Mutations in a minibinder against an SRPBCC domain-containing protein from Maritalea

Target, the SRPBCC protein (possibly a single domain of it): MIEPVVVDVKTKKSPIDAFEFFTKRMHDFWPMGHSICKEPRTGLVVELKLGGRWYEVCGEQECDWGRVLEFTPGERILFAWHLNAEWEFDPEVYTEVLVTFSATSDGTAVRLTHSKLERYGERAASVRQSLGAETGWPDIIGAFEKLVS

Starting binder: NEEEEEAEIVEELLREFLEAAREWKENRGDAEARARFRAAYNAFWDRLEGSSLDFDEVSAILSSPAYQEILRLLQ

This is the structural model for those sequences.
């Protein structure tokens, strides 16, 4: 069993505003070094509907990351993550990224949880280590925290 | 009606996706099986995304035995 990666941040934005910032401004906060494309990223898109694409735009190319499995505006969004251990899109590979938005006394607690990592098989421990490192999800969600505030 | 027709189309694509997943699982080195699996993935998801199905209908499809079997095969 592989423990999920969990990253927690807070913002003074309301849950719905934080949710909208996360889903609509993803290109603005997501560090440019976190990309699977060969060209510099010019867009990062969440198509906010069930089955919607999660993908980056890099010049003339689109590089898919996954799909929207479920969401409730202002509360949560669940993605299928289809990137393999080599950071390539592979629909055979399936893990889950859940982002929750919970009201606090003065804003919103935002939690990202990347689970099902055992589905990477023999590569699961190394992938979990990379995702959980300061240069992984903490870097990405830390950038979100800085820009949403 | 149109929603029933859309659901039937998506469900047929799901059955084709399941068949492609089974073929790929049993033929892990066959580039053609891999290509058919990836094409079936795209066909299913693109049609589901493009549909007017509501949350309950999509949830039923993603909870269906066929979709759950695909997830099991890909473990």
């Amino acid at each position: 069993m592989i423990e999920p990666v969990v990253v927690d941040v807070k913002t003074k934005k309301s849950p719905i505003d934080a949710f909208e910032f996360f889903t609509k401004r993803m290109h603005d906060f997501w560090p440019m070094g976190h990309s699977i494309c060969k060209e510099p990223r010019t867009g990062l898109v969440v198509e906010l509907k069930l089955g919607g694409r999660w993908y980056e735009v890099c010049g003339e190319q689109e590089c898919d990351w996954g799909r929207v499995l479920e969401f409730t505006p202002g509360e949560r969004i669940l993605f299928a993550w289809h990137l393999n251990a080599e950071w390539e899109f592979d629909p055979e590979v399936y893990t889950e990224v859940l982002v929750t938005f919970s009201a606090t006394s003065d804003g919103t607690a935002v939690r990202l949880t990347h689970s099902k990592l055992e589905r990477y098989g023999e590569r699961a421990a190394s992938v979990r280590q990379s995702l959980g490192a300061e240069t992984g999800w903490p870097d990405i969600i830390g950038a979100f925290e800085k820009l949403v505030s | 009606n149109e929603e029933e027709e859309e659901a039937e189309i998506v469900e047929e694509l799901l059955r084709e996706f399941l068949e492609a997943a089974r073929e790929w699982k049993e033929n892990r080195g066959d580039a053609e099986a891999r290509a058919r699996f990836r094409a079936a993935y795209n066909a299913f998801w693109d049609r589901l995304e493009g549909s007017s199905l509501d949350f309950d209908e999509v949830s039923a499809i993603l909870s269906s035995p066929a979709y759950q079997e695909i997830l099991r095969l890909l473990q």

Every structure and binding outcome here comes from computation, not experiment.

Mutant 1. For Val58 to Gln in binder helix 3, the model expects binding to fall sharply. Valine packs against target Leu50, whereas the mutant cannot be placed reliably on the target. A polar amide is probably a poor partner for this leucine. The starting design remains the baseline.

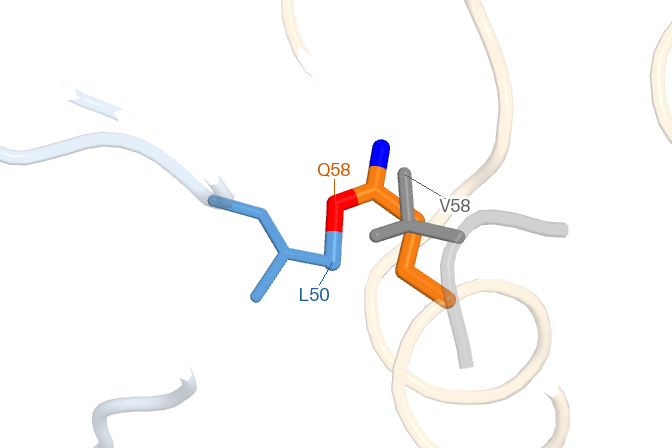
Val58 to Gln beside target Leu50, with the old side chain in gray, the new one in orange and target residues in blue. Throughout, dashed lines are the polar contacts of just the one model drawn; the description keeps to bonds found in a majority of the models.

Mutant 2. With Leu62 to Ile in helix 3, the target is predicted to be engaged less well than by the baseline. Leucine only grazes target Leu69, yet its isomer leaves the binding mode uncertain. Branching near the backbone may fit the helix or its packing poorly, so leucine stays.

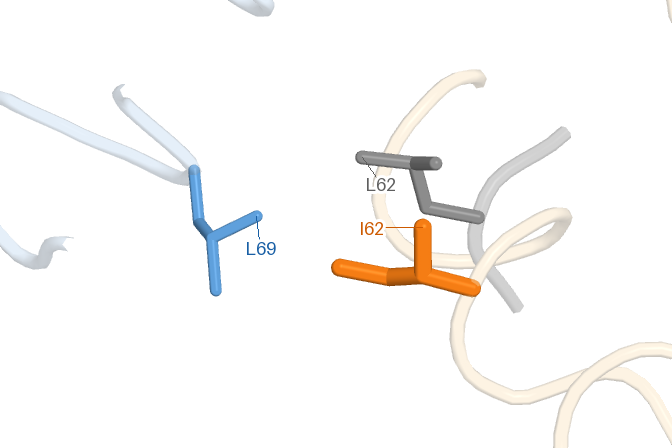
Leu62 to Ile near target Leu69.

Mutant 3. Leu48 to Gln, in helix 2, strongly destabilizes the modelled complex and is dropped. Leucine makes only marginal contact with target Leu50, too little to explain why no dependable complex emerges with glutamine. It may instead support the binder's own hydrophobic core.

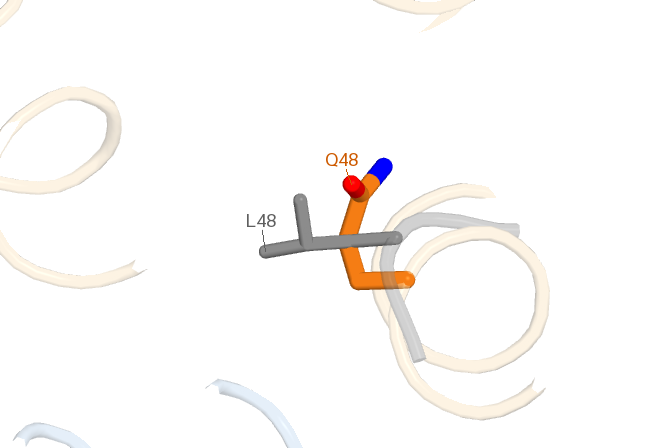
Leu48 to Gln, overlaid on the baseline pose, with no target residue near enough to show.

Mutant 4. One would expect Tyr41 to Leu, in helix 2, to bind far more weakly than the baseline. Tyrosine hydrogen-bonds to target His82 and packs against His82, Phe89 and Pro91. Leucine has neither the ring nor the hydroxyl, which may be why its placement on the target is unresolved.

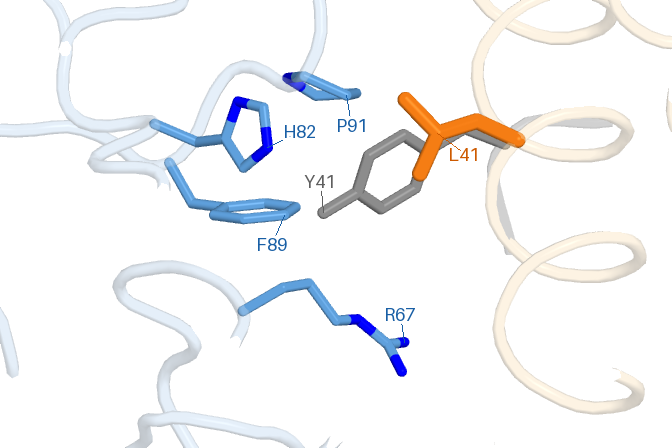
Tyr41 to Leu, overlaid on the baseline pose, with target Arg67, His82, Phe89 and Pro91.

Mutant 5. For Phe37 to Leu, also in helix 2, predicted binding drops steeply. Phenylalanine lies against target Pro91 and Glu92, while the mutant has no well-defined docking position. A flat ring probably covers this proline-containing loop better than leucine can. The baseline is unchanged.

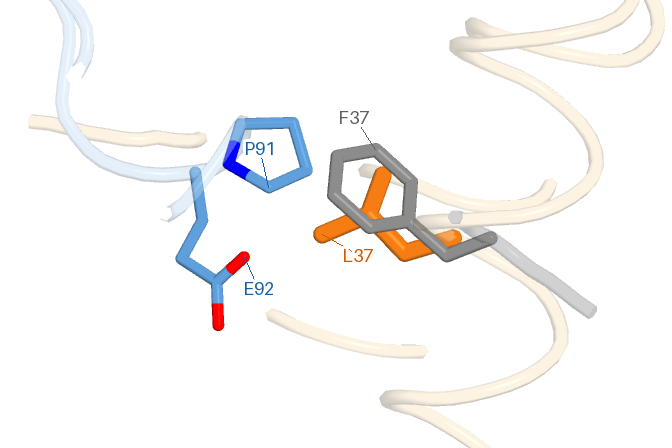
Phe37 to Leu beside target Pro91 and Glu92.

Mutant 6. With Tyr67 to Phe in helix 4, the modelled binder engages the target far better. Tyrosine has no persistent target contact, but phenylalanine packs on target Leu69. Removing the hydroxyl plausibly lets the ring settle against a nonpolar surface without burying a polar group.

Polar contacts also rearrange. Binder Arg34 and Arg38 gain salt bridges to target Glu92, with Arg34 also packing on it, while the Trp24 hydrogen bond and Arg28 salt bridge to that glutamate disappear. Binder Asp46 loses its salt bridge to target Arg67. This mutant becomes the baseline.

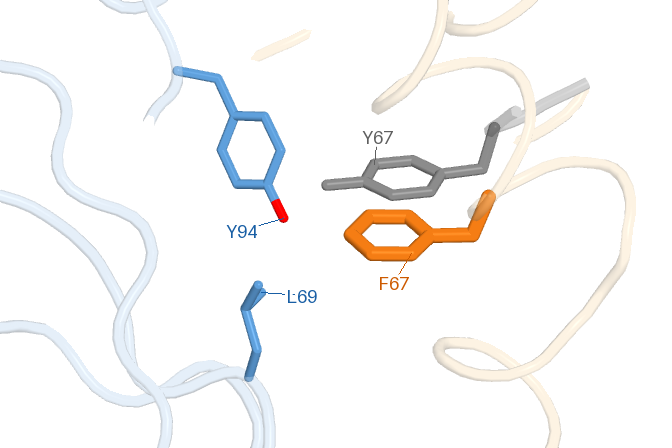
Tyr67 to Phe with target Leu69 and Tyr94.

Mutant 7. Phe17 to Tyr, in helix 1, leaves the predicted stability of the complex about the same. Neither ring is in steady contact with the target, and binder Arg34 stops packing on target Glu92 at no evident cost. The baseline keeps phenylalanine.

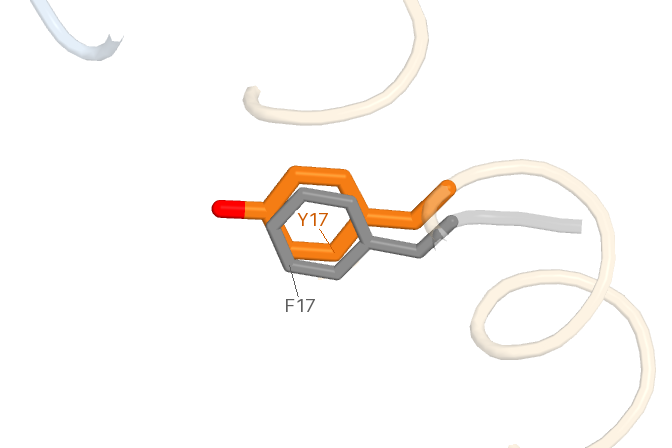
Phe17 to Tyr, with no target residue close by.

Mutant 8. The Tyr41 to His mutant is expected to bind more weakly than the baseline. Histidine still packs on target Pro91 but loses tyrosine's hydrogen bond to His82 and its packing on His82 and Phe89. Since both leucine and histidine fall short, tyrosine's reach seems to matter, and it is retained.

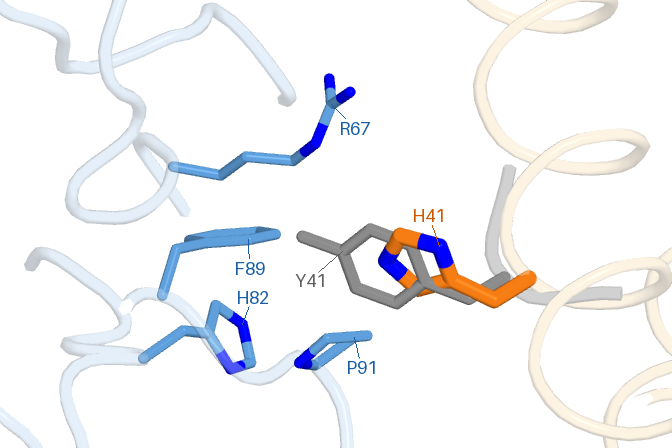
Tyr41 to His with target Arg67, His82, Phe89 and Pro91.

Mutant 9. For Leu62 to Ala, the model expects a large fall in binding. In the current baseline this leucine packs on target Leu50, and with alanine no reliable arrangement is found. Together with the isoleucine result, this suggests that both the bulk and the shape of leucine count.

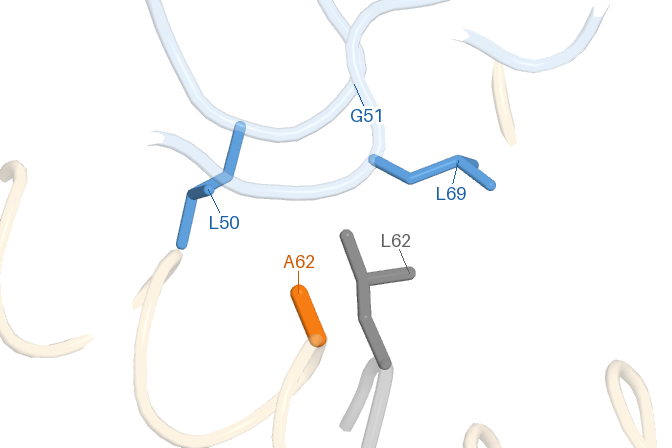
Leu62 to Ala with target Leu50, Gly51 and Leu69.

Mutant 10. With Arg72 to Tyr in helix 4, predicted engagement roughly matches the baseline. Either side chain merely brushes target Arg119, so removing the positive charge apparently matters little at this edge. The mutation is not carried forward.

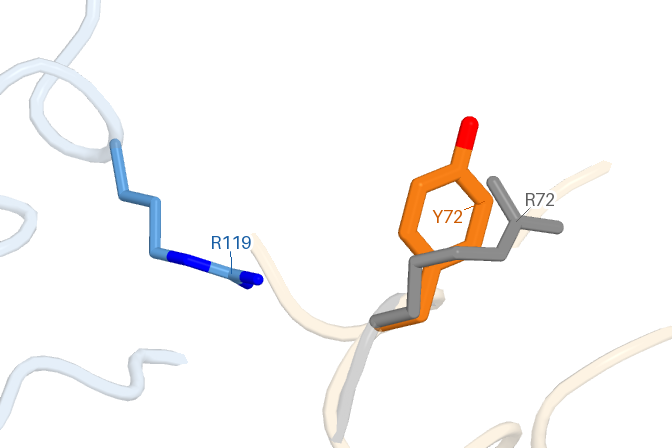
Arg72 to Tyr near target Arg119.

Mutant 11. Trp45 to Phe, in helix 2, stabilizes the computed complex. Both rings pack on target Gly51 and Arg67, but the neighboring contacts change. Binder Tyr41 now packs on and hydrogen-bonds to target Arg67, and binder Glu49 gains packing on target Lys49. The smaller ring may give these groups room to close up. This mutant, which also carries Phe67, is the new baseline.

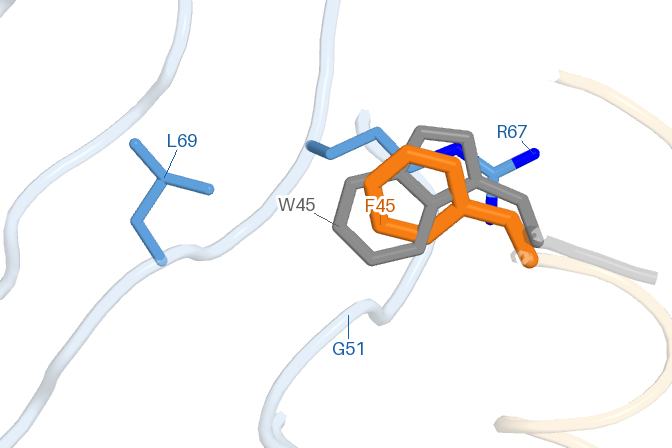
Trp45 to Phe with target Gly51, Arg67 and Leu69.

Mutant 12. One would expect Tyr41 to His, now alongside Phe45, to bind much more weakly than the baseline. Tyrosine here hydrogen-bonds to target Arg67 and His82 and packs on these as well as Phe89 and Pro91. Histidine yields no trustworthy pose. The penalty exceeds that in mutant 8, perhaps because more of the interface now depends on the tyrosine.

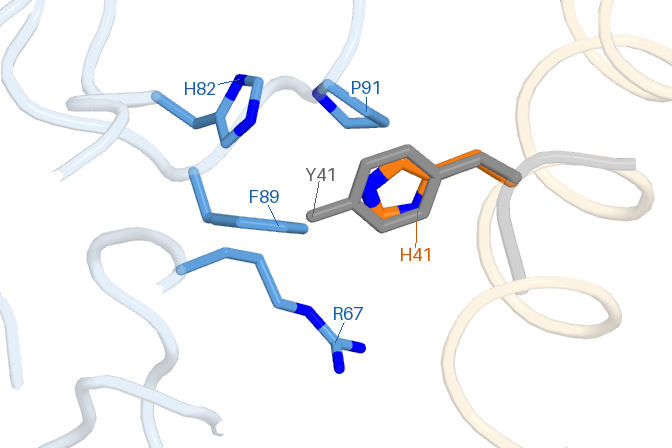
Tyr41 to His among target Arg67, His82, Phe89 and Pro91.

Mutant 13. For Asp54 to Ser, in the loop before helix 3, predicted binding holds. Neither residue keeps a contact with the target, so the lost charge appears unimportant. Aspartate stays.

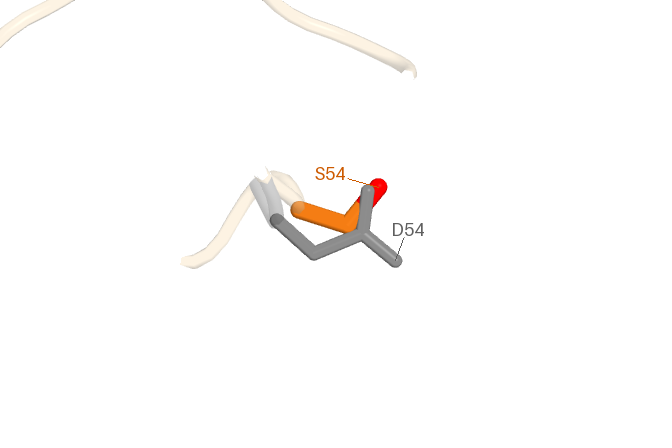
Asp54 to Ser, with no target residue close enough to draw.

Mutant 14. With Asp56 to Glu in helix 3, the target is modelled as engaged about equally well. The longer side chain preserves the charge and, like aspartate, forms no lasting target contact. The baseline stands.

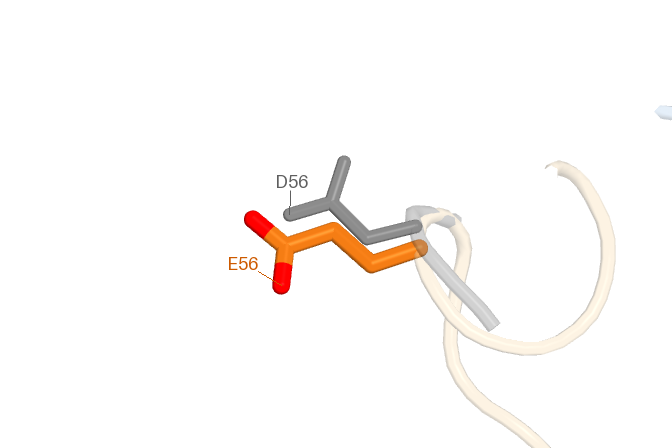
Asp56 to Glu, with no target residue nearby.

Mutant 15. Phe45 to Glu greatly destabilizes the predicted complex and is discarded. Glutamate could in principle pair with target Arg67, but the mutant finds no convincing orientation. The ring's packing on Arg67 and on Gly51, whose backbone has no side chain to shield it, appears more valuable than a complementary charge.

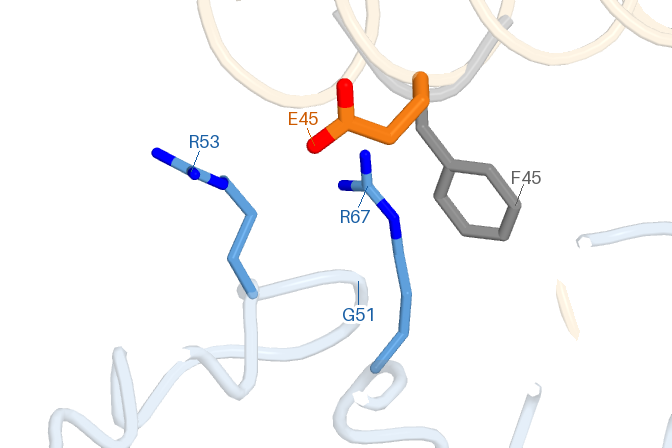
Phe45 to Glu, overlaid on the baseline pose, with target Gly51, Arg53 and Arg67.

Mutant 16. The Phe55 to Ala mutant, altered in helix 3, is expected to bind far more weakly. Phenylalanine packs on target Leu50 and Phe71, whereas the alanine mutant cannot be positioned with confidence. A methyl group is presumably too small to cover this hydrophobic patch, and phenylalanine is kept.

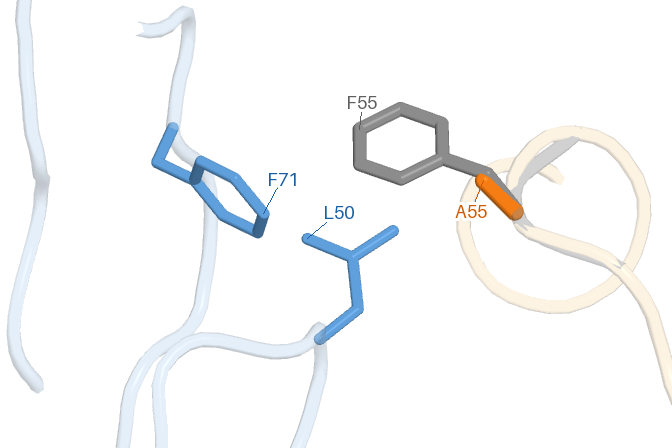
Phe55 to Ala, overlaid on the baseline pose, with target Leu50 and Phe71.

Mutant 17. For Phe45 to Tyr, the model expects binding to stay about level. Tyrosine preserves the packing on target Gly51 and Arg67, although binder Tyr41 loses its hydrogen bond to target His82. A single aromatic ring thus seems to suit the site with or without a hydroxyl. The baseline retains Phe45.

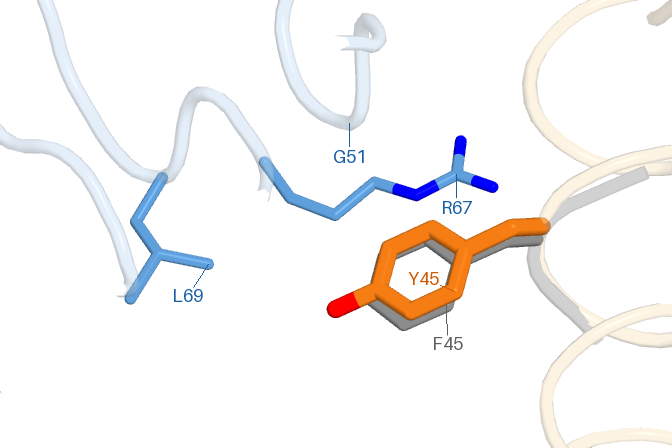
Phe45 to Tyr with target Gly51, Arg67 and Leu69.

Mutant 18. With Phe55 to Gln in place, predicted engagement is worse than the baseline's. Glutamine loses target Phe71 and only skims Leu50, and binder Arg38 no longer packs on target Glu92. The loss is smaller than with alanine, suggesting that side-chain length partly compensates for the missing ring. The mutation is not kept.

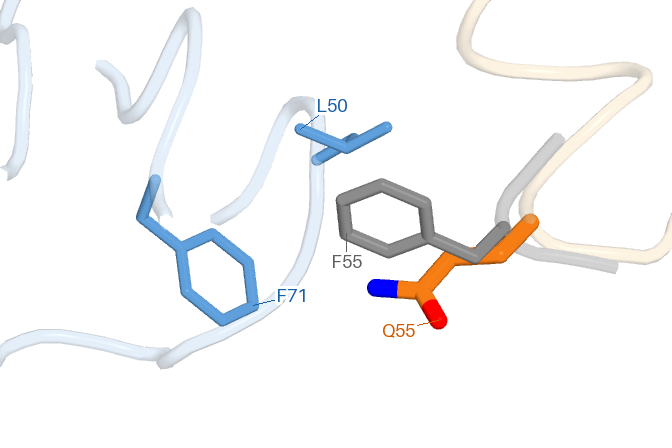
Phe55 to Gln beside target Leu50 and Phe71.

The best design overall is mutant 11, which combines Tyr67 to Phe with Trp45 to Phe and is predicted to bind far better than the starting design.

Final binder: NEEEEEAEIVEELLREFLEAAREWKENRGDAEARARFRAAYNAFFDRLEGSSLDFDEVSAILSSPAFQEILRLLQ

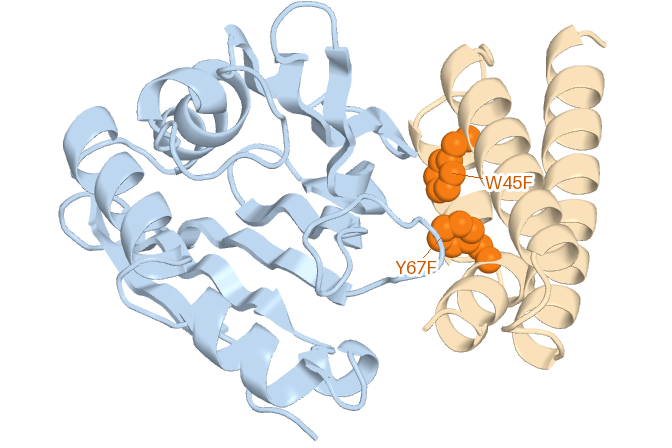
The final complex, with the target in pale blue, the binder in pale orange and the side chains that differ from the start as orange spheres.

The predictions favor a binder that meets this target with well-fitted aromatic and nonpolar side chains. On helix 2, they favor Phe37 against target Pro91 and Glu92, and Tyr41 reaching target Arg67, His82, Phe89 and Pro91 with its ring and hydroxyl. Position 45 does best with phenylalanine or tyrosine over target Gly51 and Arg67. Binder Phe55, Val58 and Leu62 surround target Leu50, with Phe55 extending to Phe71, and binder Phe67 covers target Leu69.

Polar contacts border this core in the model, although they were not probed by direct mutation. Binder Arg34 and Arg38 pair with target Asp90 and Glu92, and binder Glu49 with target Arg67. Binder Leu71 and Leu74 hydrogen-bond to target Arg119 through backbone atoms, as Gln75 does to target Glu92 and Tyr94.

The predictions disfavor smaller side chains at binder positions 37, 41, 55 and 62, glutamine at 48, 55 or 58, glutamate or tryptophan at 45, isoleucine at 62 and a ring hydroxyl at 67. Positions 17, 54, 56 and 72 tolerate the substitutions tried, without predicted gain.